# Tuning a minibinder against UDP-glucose 4-epimerase

The target sequence, from a bacterial UDP-glucose 4-epimerase: MASRGSVIPLWIDQIKSGKPITITDPNMTRFMMTLDDAVDLVLYAFEHGVNGDLFVQKAPAATLEVLAESLKELYRTDTEVKVIGTRHGEKLYETLVTREEMFRSEDMGEYFRVPADARDLNYDKFFVEGQEDISKVEDYHSHNTHRLDKEEMKQLLLKLPEVREDVLK

The starting binder, 75 residues long: QEEDELAREAYELLQEALKITLNNDSAIKILKKLIKLLKKSKNPKSKKYIKKLKKLLKRYMGDGDLDVDADDDED

Co-folded model of the target and the binder:
Amino acid sequence: MASRGSVIPLWIDQIKSGKPITITDPNMTRFMMTLDDAVDLVLYAFEHGVNGDLFVQKAPAATLEVLAESLKELYRTDTEVKVIGTRHGEKLYETLVTREEMFRSEDMGEYFRVPADARDLNYDKFFVEGQEDISKVEDYHSHNTHRLDKEEMKQLLLKLPEVREDVLK
Amino acid sequence: QEEDELAREAYELLQEALKITLNNDSAIKILKKLIKLLKKSKNPKSKKYIKKLKKLLKRYMGDGDLDVDADDDED
């Protein structure tokens, strides 16, 4: 309901209404992907996976600050950015793959594959790399993936039809 | 509701589609949702994507119970 993934439509509505953009925490990060990326992930997973596999896109992320600044520049607005603080239970970043899943994952370039039957893959890694390698594996989350700068973020936002129509008219 | 609703539906789908578990129920649901959004989208690759996604949906649902909504759009 109060999903962080819906902040872009909210901020666009605030800009168009002449209201301040409300940000929970400017350092908070979220993954960014396009509709093309979503389709490509699905097509890839069905082509390369088996039933039970988990496929995860290696997606870039942005801070809410960069996202808001990018929108303001595209819409050519000086509206205030109002920091409203985080609520109970809100996370600064999104975790997509736990450390345990990452340890048994296969890096396929643009994607991670986490098989349902981990014993076959983890067995090979366990014998070759040793048990200490799991202690060096981190969660995969929006703080430790490629970070979009403002120019990259603006280009991604322009892939949205609403933004393109608003900005390029 | 057209483009504003499409943008919001796309944002919600993108949040759900950062990772996908391959199983029959999730696969059918995701494929149908993507096809629906692509039909409304002005993405230049939409026709190609829809064709590929419909083939996958057919494989997952089996030959007998395909895809009742996807065949209505004749050229």
């Amino acid at each position: 309901m109060a999903s962080r993934g819906s902040v872009i439509p909210l901020w666009i509505d605030q800009i168009k209404s002449g209201k301040p953009i409300t940000i929970t925490d400017p350092n908070m990060t979220r993954f960014m992907m396009t509709l093309d990326d979503a389709v490509d992930l699905v097509l890839y997973a069905f082509e390369h996976g088996v039933n039970g596999d988990l496929f995860v896109q290696k997606a870039p992320a942005a801070t809410l600050e960069v996202l808001a600044e990018s929108l303001k520049e595209l819409y050519r607005t000086d509206t205030e950015v109002k920091v409203i603080g985080t609520r109970h239970g809100e996370k600064l970043y999104e975790t997509l793959v736990t450390r345990e899943e990452m340890f048994r994952s296969e890096d396929m370039g643009e994607y991670f594959r986490v098989p349902a039957d981990a014993r076959d893959l983890n067995y090979d890694k366990f014998f070759v790399e040793g048990q200490e390698d799991i202690s060096k594996v981190e969660d995969y989350h929006s703080h430790n993936t490629h970070r979009l700068d403002k120019e990259e973020m603006k280009q991604l936002l322009l892939k949205l039809p609403e933004v393109r129509e608003d900005v390029l008219k | 509701q057209e483009e504003d609703e499409l943008a919001r539906e796309a944002y919600e789908l993108l949040q759900e589609a950062l990772k996908i578990t391959l199983n029959n129920d999730s696969a059918i649901k995701i494929l149908k949702k993507l096809i629906k959004l692509l039909k409304k989208s002005k993405n230049p690759k939409s026709k190609k994507y829809i064709k590929k996604l419909k083939k996958l949906l057919k494989r997952y649902m089996g030959d007998g119970d395909l895809d009742v909504d996807a065949d209505d759009d004749e050229d």

The site combines a largely hydrophobic target helix, carrying L35, V39, V42, L43 and F46, with a neighbouring strand around target F55. Binder positions 19 to 22 pair with that strand through backbone hydrogen bonds, while the binder's second and third helices cover the target helix. Its first helix runs past target P9 and M33.

All structures and binding effects here are computed predictions, not measurements. Each trial makes two substitutions in the best binder so far, called the baseline.

Trial 1. With Y to M at position 11 and L to V at position 13, binding is predicted to improve. M11 keeps the tyrosine's contact with target P9 but trades target I8 and L160 for S6. Position 13 gives up a marginal contact, and binder Q15 gains a hydrogen bond to target E94. A flexible methionine may fit better here, though the two effects cannot be separated. Both substitutions enter the baseline.

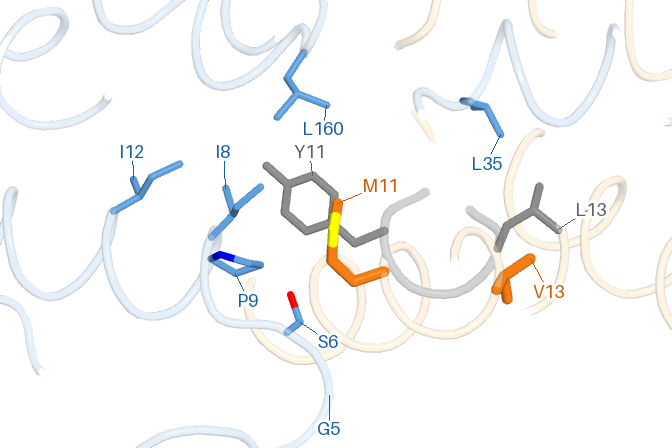
Y to M at position 11 and L to V at position 13, with old side chains gray, new ones orange, and target residues including S6, P9 and L35 blue. Dashes in these pictures mark polar contacts in a single prediction; the text goes by what most predictions agree on, which may be fewer bonds.

Trial 2. For I to E at position 20 and L to A at position 53, predicted affinity falls far below the baseline. I20 rests against target L41 and V42 and shares a backbone hydrogen bond with target F55, all of which E20 loses. A53 loses target V39 and only grazes L43, and the binder shifts. A charge on a hydrophobic surface and a shortened side chain probably both cost packing.

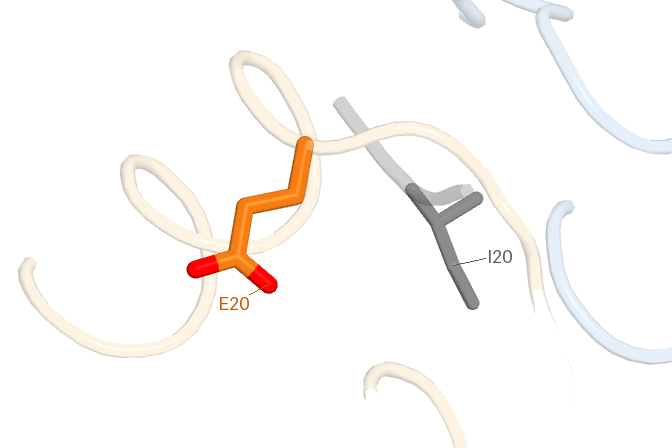
I to E at position 20, with the old binder superimposed on the new pose.

Trial 3. With L to K at position 22 and K to F at position 52, the modelled complex seems much more loosely bound. In the baseline, L22 nestles among target A45, F46, V50 and F55, while K52 lies against target L43. The variant has no reliable placement, so its contacts cannot be read. Lysine plausibly suits the hydrophobic niche poorly.

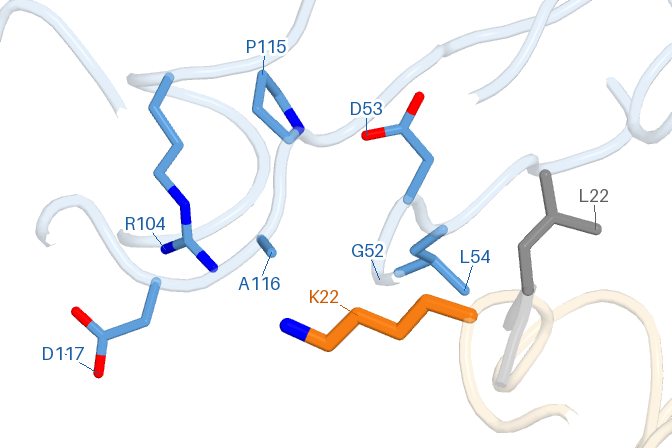
L to K at position 22, overlaid on the baseline pose, with target residues including G52, D53 and L54.

Trial 4. For the variant with I to L at position 20 and L to F at position 22, binding is expected to stay about the same. L20 keeps target V42 but loses L41, and F22 reaches the same residues as the leucine it replaces. Both retain their backbone hydrogen bonds, suggesting that the strand accepts other hydrophobic shapes. The baseline stands.

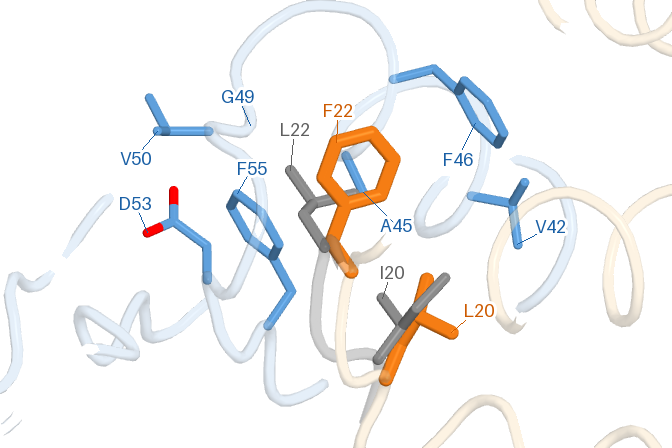
I to L at position 20 and L to F at position 22, beside target V42, F46 and F55.

Trial 5. After A to V at position 17 and Y to I at position 60, computed affinity is roughly retained. V17 still touches target A38, and I60 takes over the tyrosine's contact with target F46. Nonpolar replacements appear to do much the same job, and neither is carried forward.

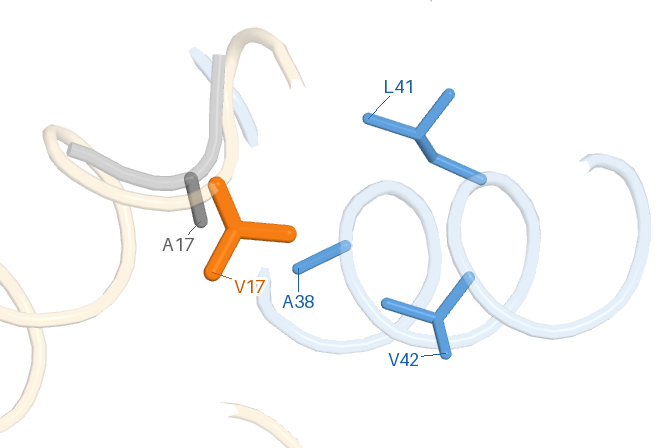
A to V at position 17, with target A38, L41 and V42.

Trial 6. With A to L at position 7 and L to M at position 22, the modelled complex seems more tightly bound. Alanine scarcely reaches target P9, whereas L7 lies against both P9 and E162. M22 keeps its backbone bonds and its packing with target A45, F46 and F55, exchanging G49 and V50 for D53. The longer reach at position 7 is a plausible cause, but methionine may contribute too. Both join the baseline.

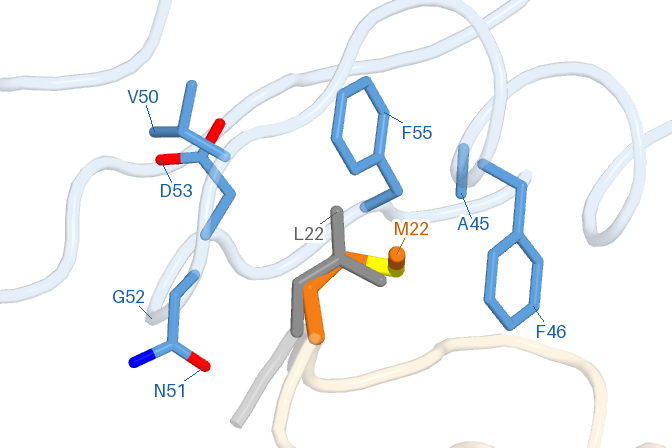
L to M at position 22, among target A45, F46, D53 and F55.

Trial 7. For L to K at position 7 and I to V at position 30, binding is predicted to deteriorate. K7 holds no lasting contact, giving up target P9 and E162 even though the glutamate offers an opposite charge. The shorter V30 only brushes target V42. Lost packing at either position could explain the decline.

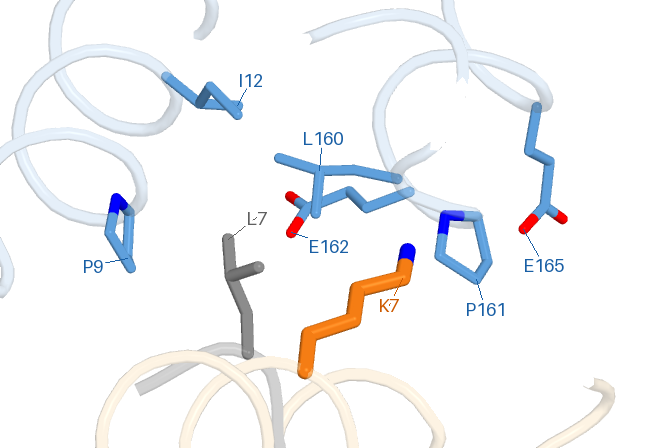
L to K at position 7, with target P9, L160 and E162.

Trial 8. With T to I at position 21 and L to K at position 56, predicted affinity drops sharply. The contacts do not explain this: position 21 still skims target D53 and L54, and position 56 still meets target F46. One possibility is that lysine pays a price for shedding water beside that hydrophobic ring.

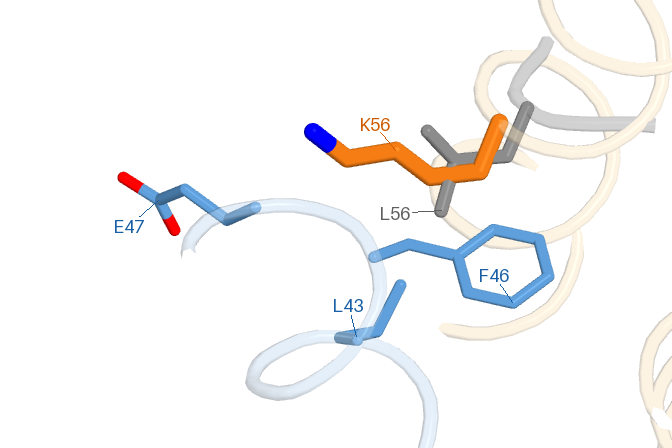
L to K at position 56, near target L43, F46 and E47.

Trial 9. After K to W at position 19 and M to R at position 22, the modelled complex seems far looser. W19 keeps target L54 but loses V56 and L96, including the hydrogen bond to the L96 backbone. R22 still touches target F46 and bonds to the G49 backbone, but no longer pairs with target G52 and D53. Binder L18 also loses its backbone bond to target Q57, so the strand pairing appears to fray at both ends.

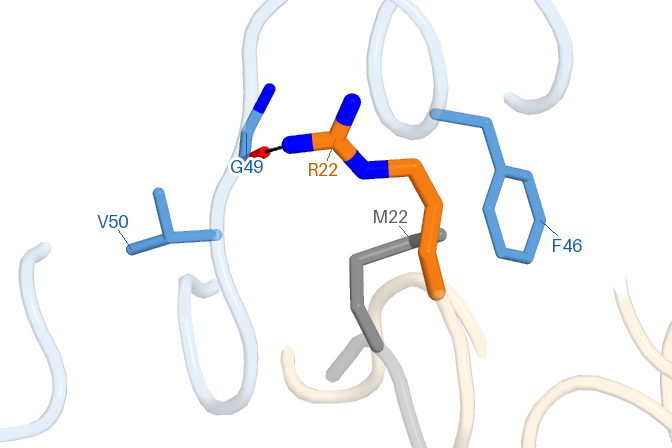
M to R at position 22, with target F46, G49 and V50 and the old binder superimposed on the new pose.

Trial 10. For A to V at position 17 and Y to R at position 49, binding is expected to weaken. V17 stays against target A38. R49 keeps target V39 and forms a salt bridge with D40, but loses the tyrosine's packing and hydrogen bond with target D36. The backbone bond from binder L18 to target Q57 also goes. Since valine is tolerated in trial 5, arginine is the likelier cause, though it is not tested alone.

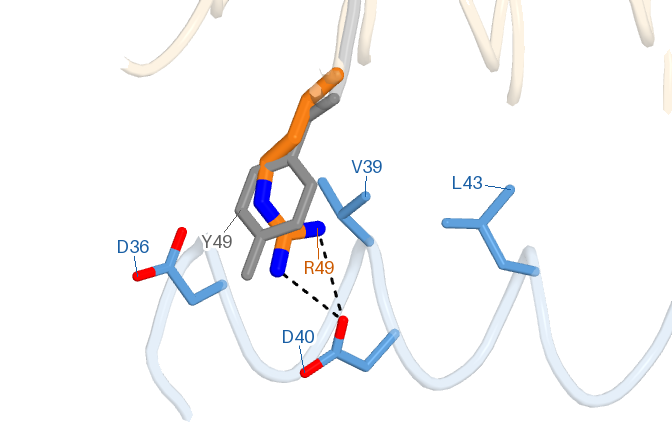
Y to R at position 49, with target D36, V39 and D40.

Trial 11. With L to F at position 18 and L to E at position 53, computed affinity diminishes. F18 keeps the leucine's contacts and adds target M32 and A59, while E53 holds target L43 but loses V39. The binder shifts, and its L7 leaves target P9. Either the bulkier ring or the charge against the hydrophobic helix could drive that movement.

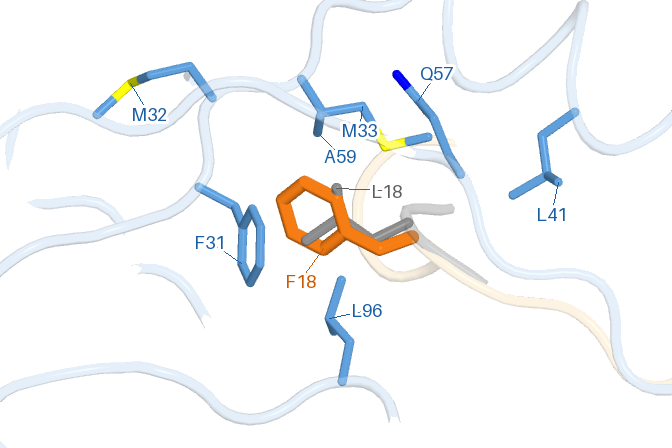
L to F at position 18, among target F31, M33, A59 and L96.

Trial 12. With T to I at position 21 and L to R at position 31, the complex is predicted to be much more loosely bound. Baseline T21 hardly touches the target, whereas L31 sits against target F46. No dependable arrangement emerges for the variant. A charge beside target F46 may be disruptive, but I21 also appears in trial 8 and could contribute to both losses.

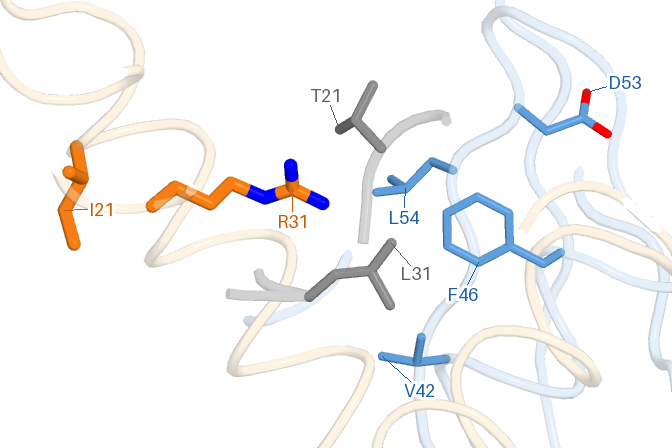
T to I at position 21 and L to R at position 31, overlaid on the baseline pose with target V42, F46, D53 and L54.

Trial 13. For L to Y at position 14 and L to K at position 34, predicted binding worsens. L14 lies against target T34 and L35, but Y14 makes only glancing contact with target S3, R4 and M33. K34 keeps target V42 and loses A38. Binder Y49 gains contacts with target D40 and L43, apparently too little to replace the leucines' packing.

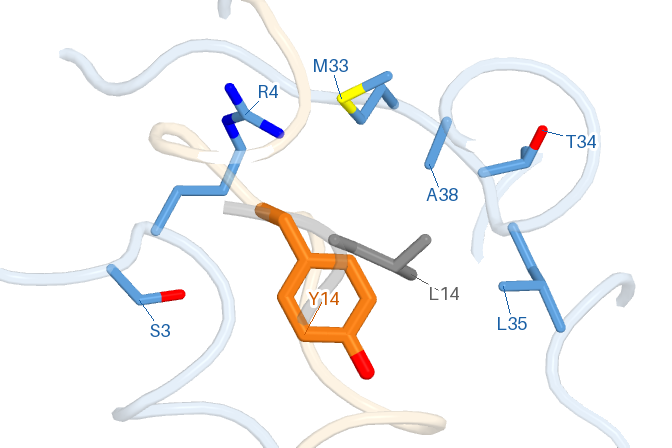
L to Y at position 14, with target R4, M33, T34 and L35.

Trial 14. After L to W at position 14 and L to T at position 18, expected affinity is lower than the baseline's. W14 keeps target T34 and trades L35 for M33, hydrogen bonding to its backbone. T18 preserves the backbone bond to target Q57 but no longer reaches F31. The new hydrogen bond seems not to repay the lost hydrophobic contacts.

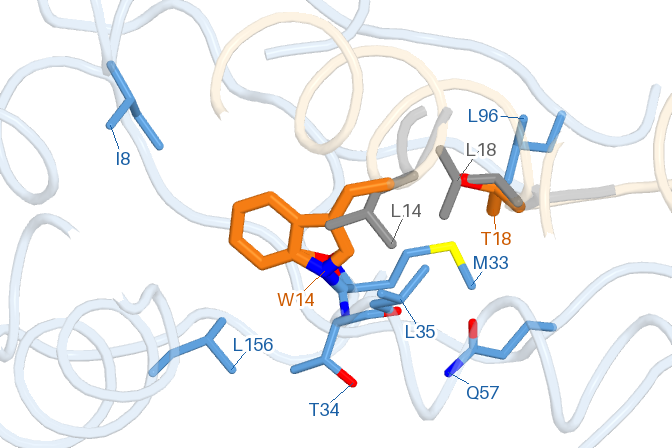
L to W at position 14 and L to T at position 18, with target M33, T34, Q57 and L96.

Trial 15. With T to K at position 21 and D to N at position 67, the modelled complex seems tighter. Where threonine only skims the target strand, K21 lies along target G52 and L54 and hydrogen bonds to the G52 backbone. Lysine's long stem and polar tip may suit this spot. Position 67 has no stable contact before or after, although removing its charge could also matter. Binder K42 gains a salt bridge to target E165, and both substitutions enter the baseline.

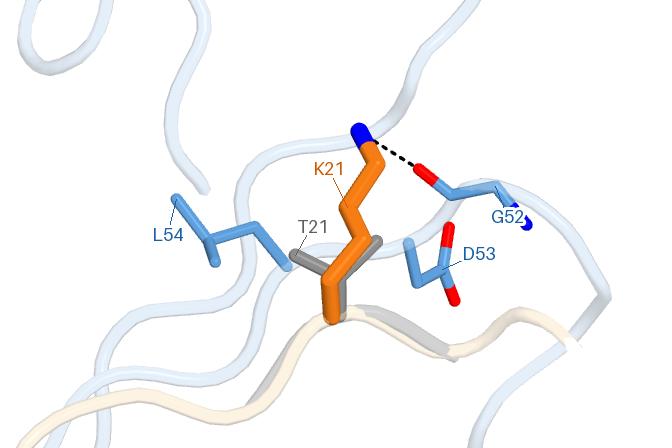
T to K at position 21, beside target G52, D53 and L54.

Trial 16. For L to K at position 18 and Y to R at position 49, binding is predicted to decline. K18 gains a salt bridge to target E94 but loses target F31 and the backbone bond to Q57. R49 keeps target V39 and replaces packing against D36 with salt bridges to D36 and D40. These charge pairs, which compete with water, seem worth less than what they displace.

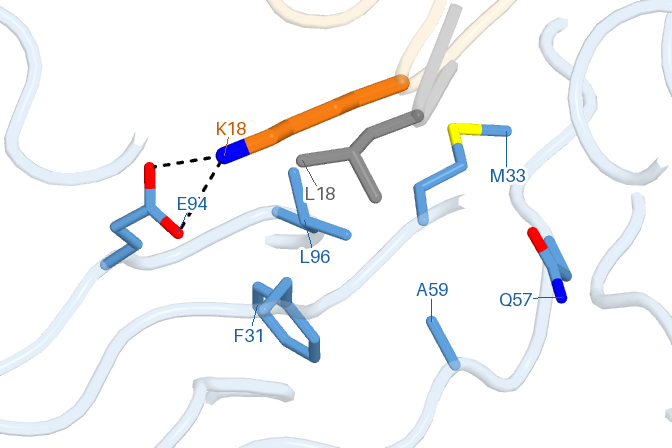
L to K at position 18, with target F31, Q57 and E94.

Trial 17. With M to F at position 11 and Y to R at position 49, computed affinity falls steeply. F11 touches target S6, I8, P9 and L160, just as M11 does in this baseline. R49 keeps target V39, exchanges packing on D36 for a hydrogen bond to its backbone, and pairs with D40. Binder K42 loses its salt bridge to target E165. These changes do not readily explain so large a drop, and either substitution may contribute.

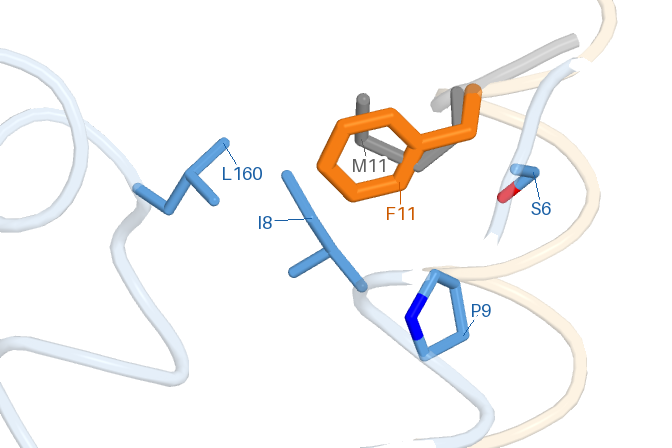
M to F at position 11, with target S6, I8, P9 and L160.

The best design is the one from trial 15, which is predicted to bind far better than the starting binder. It carries L7, M11, V13, K21, M22 and N67.

Its sequence: QEEDELLREAMEVLQEALKIKMNNDSAIKILKKLIKLLKKSKNPKSKKYIKKLKKLLKRYMGDGDLNVDADDDED

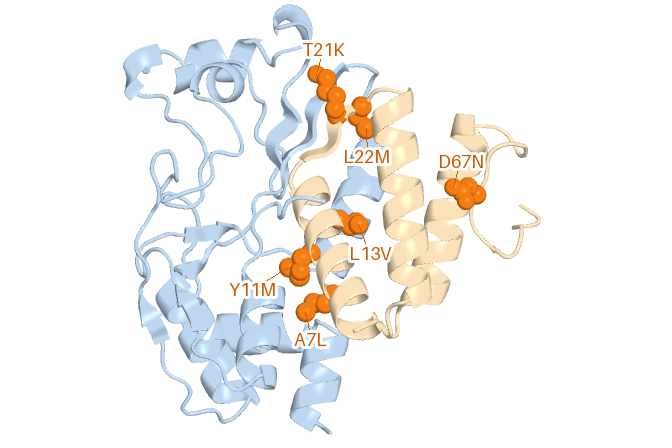
The final complex, with the target pale blue, the binder pale orange, and side chains that differ from the start as orange spheres.

Against this target, the predictions favor a paired strand surrounded by hydrophobic packing, although substitutions made in pairs leave individual preferences uncertain. Binder positions 18, 20 and 22 supply backbone hydrogen bonds to target Q57, F55, G52 and D53. They do best with nonpolar side chains: leucine at 18, isoleucine or leucine at 20, and methionine at 22, where leucine and phenylalanine also appear to fit. Between them, lysines at 19 and 21 combine packing with hydrogen bonds to the target backbone.

On the binder's first helix, the favored residues are leucine at 7 and methionine at 11 around target P9, with leucine at 14 against target T34 and L35. Binder leucines 31, 34, 53 and 56 cover the target helix from A38 to F46, while tyrosine at 49 spans target D36 and V39.

The main thing to avoid is charge at these packing positions. Every variant that introduces it is predicted to bind more weakly, even when new salt bridges form. Larger aromatic rings at binder positions 11, 14, 18 and 19 also bring no predicted gain in the pairs tried. The predictions instead favor side chains that extend existing contacts while leaving the strand pairing intact.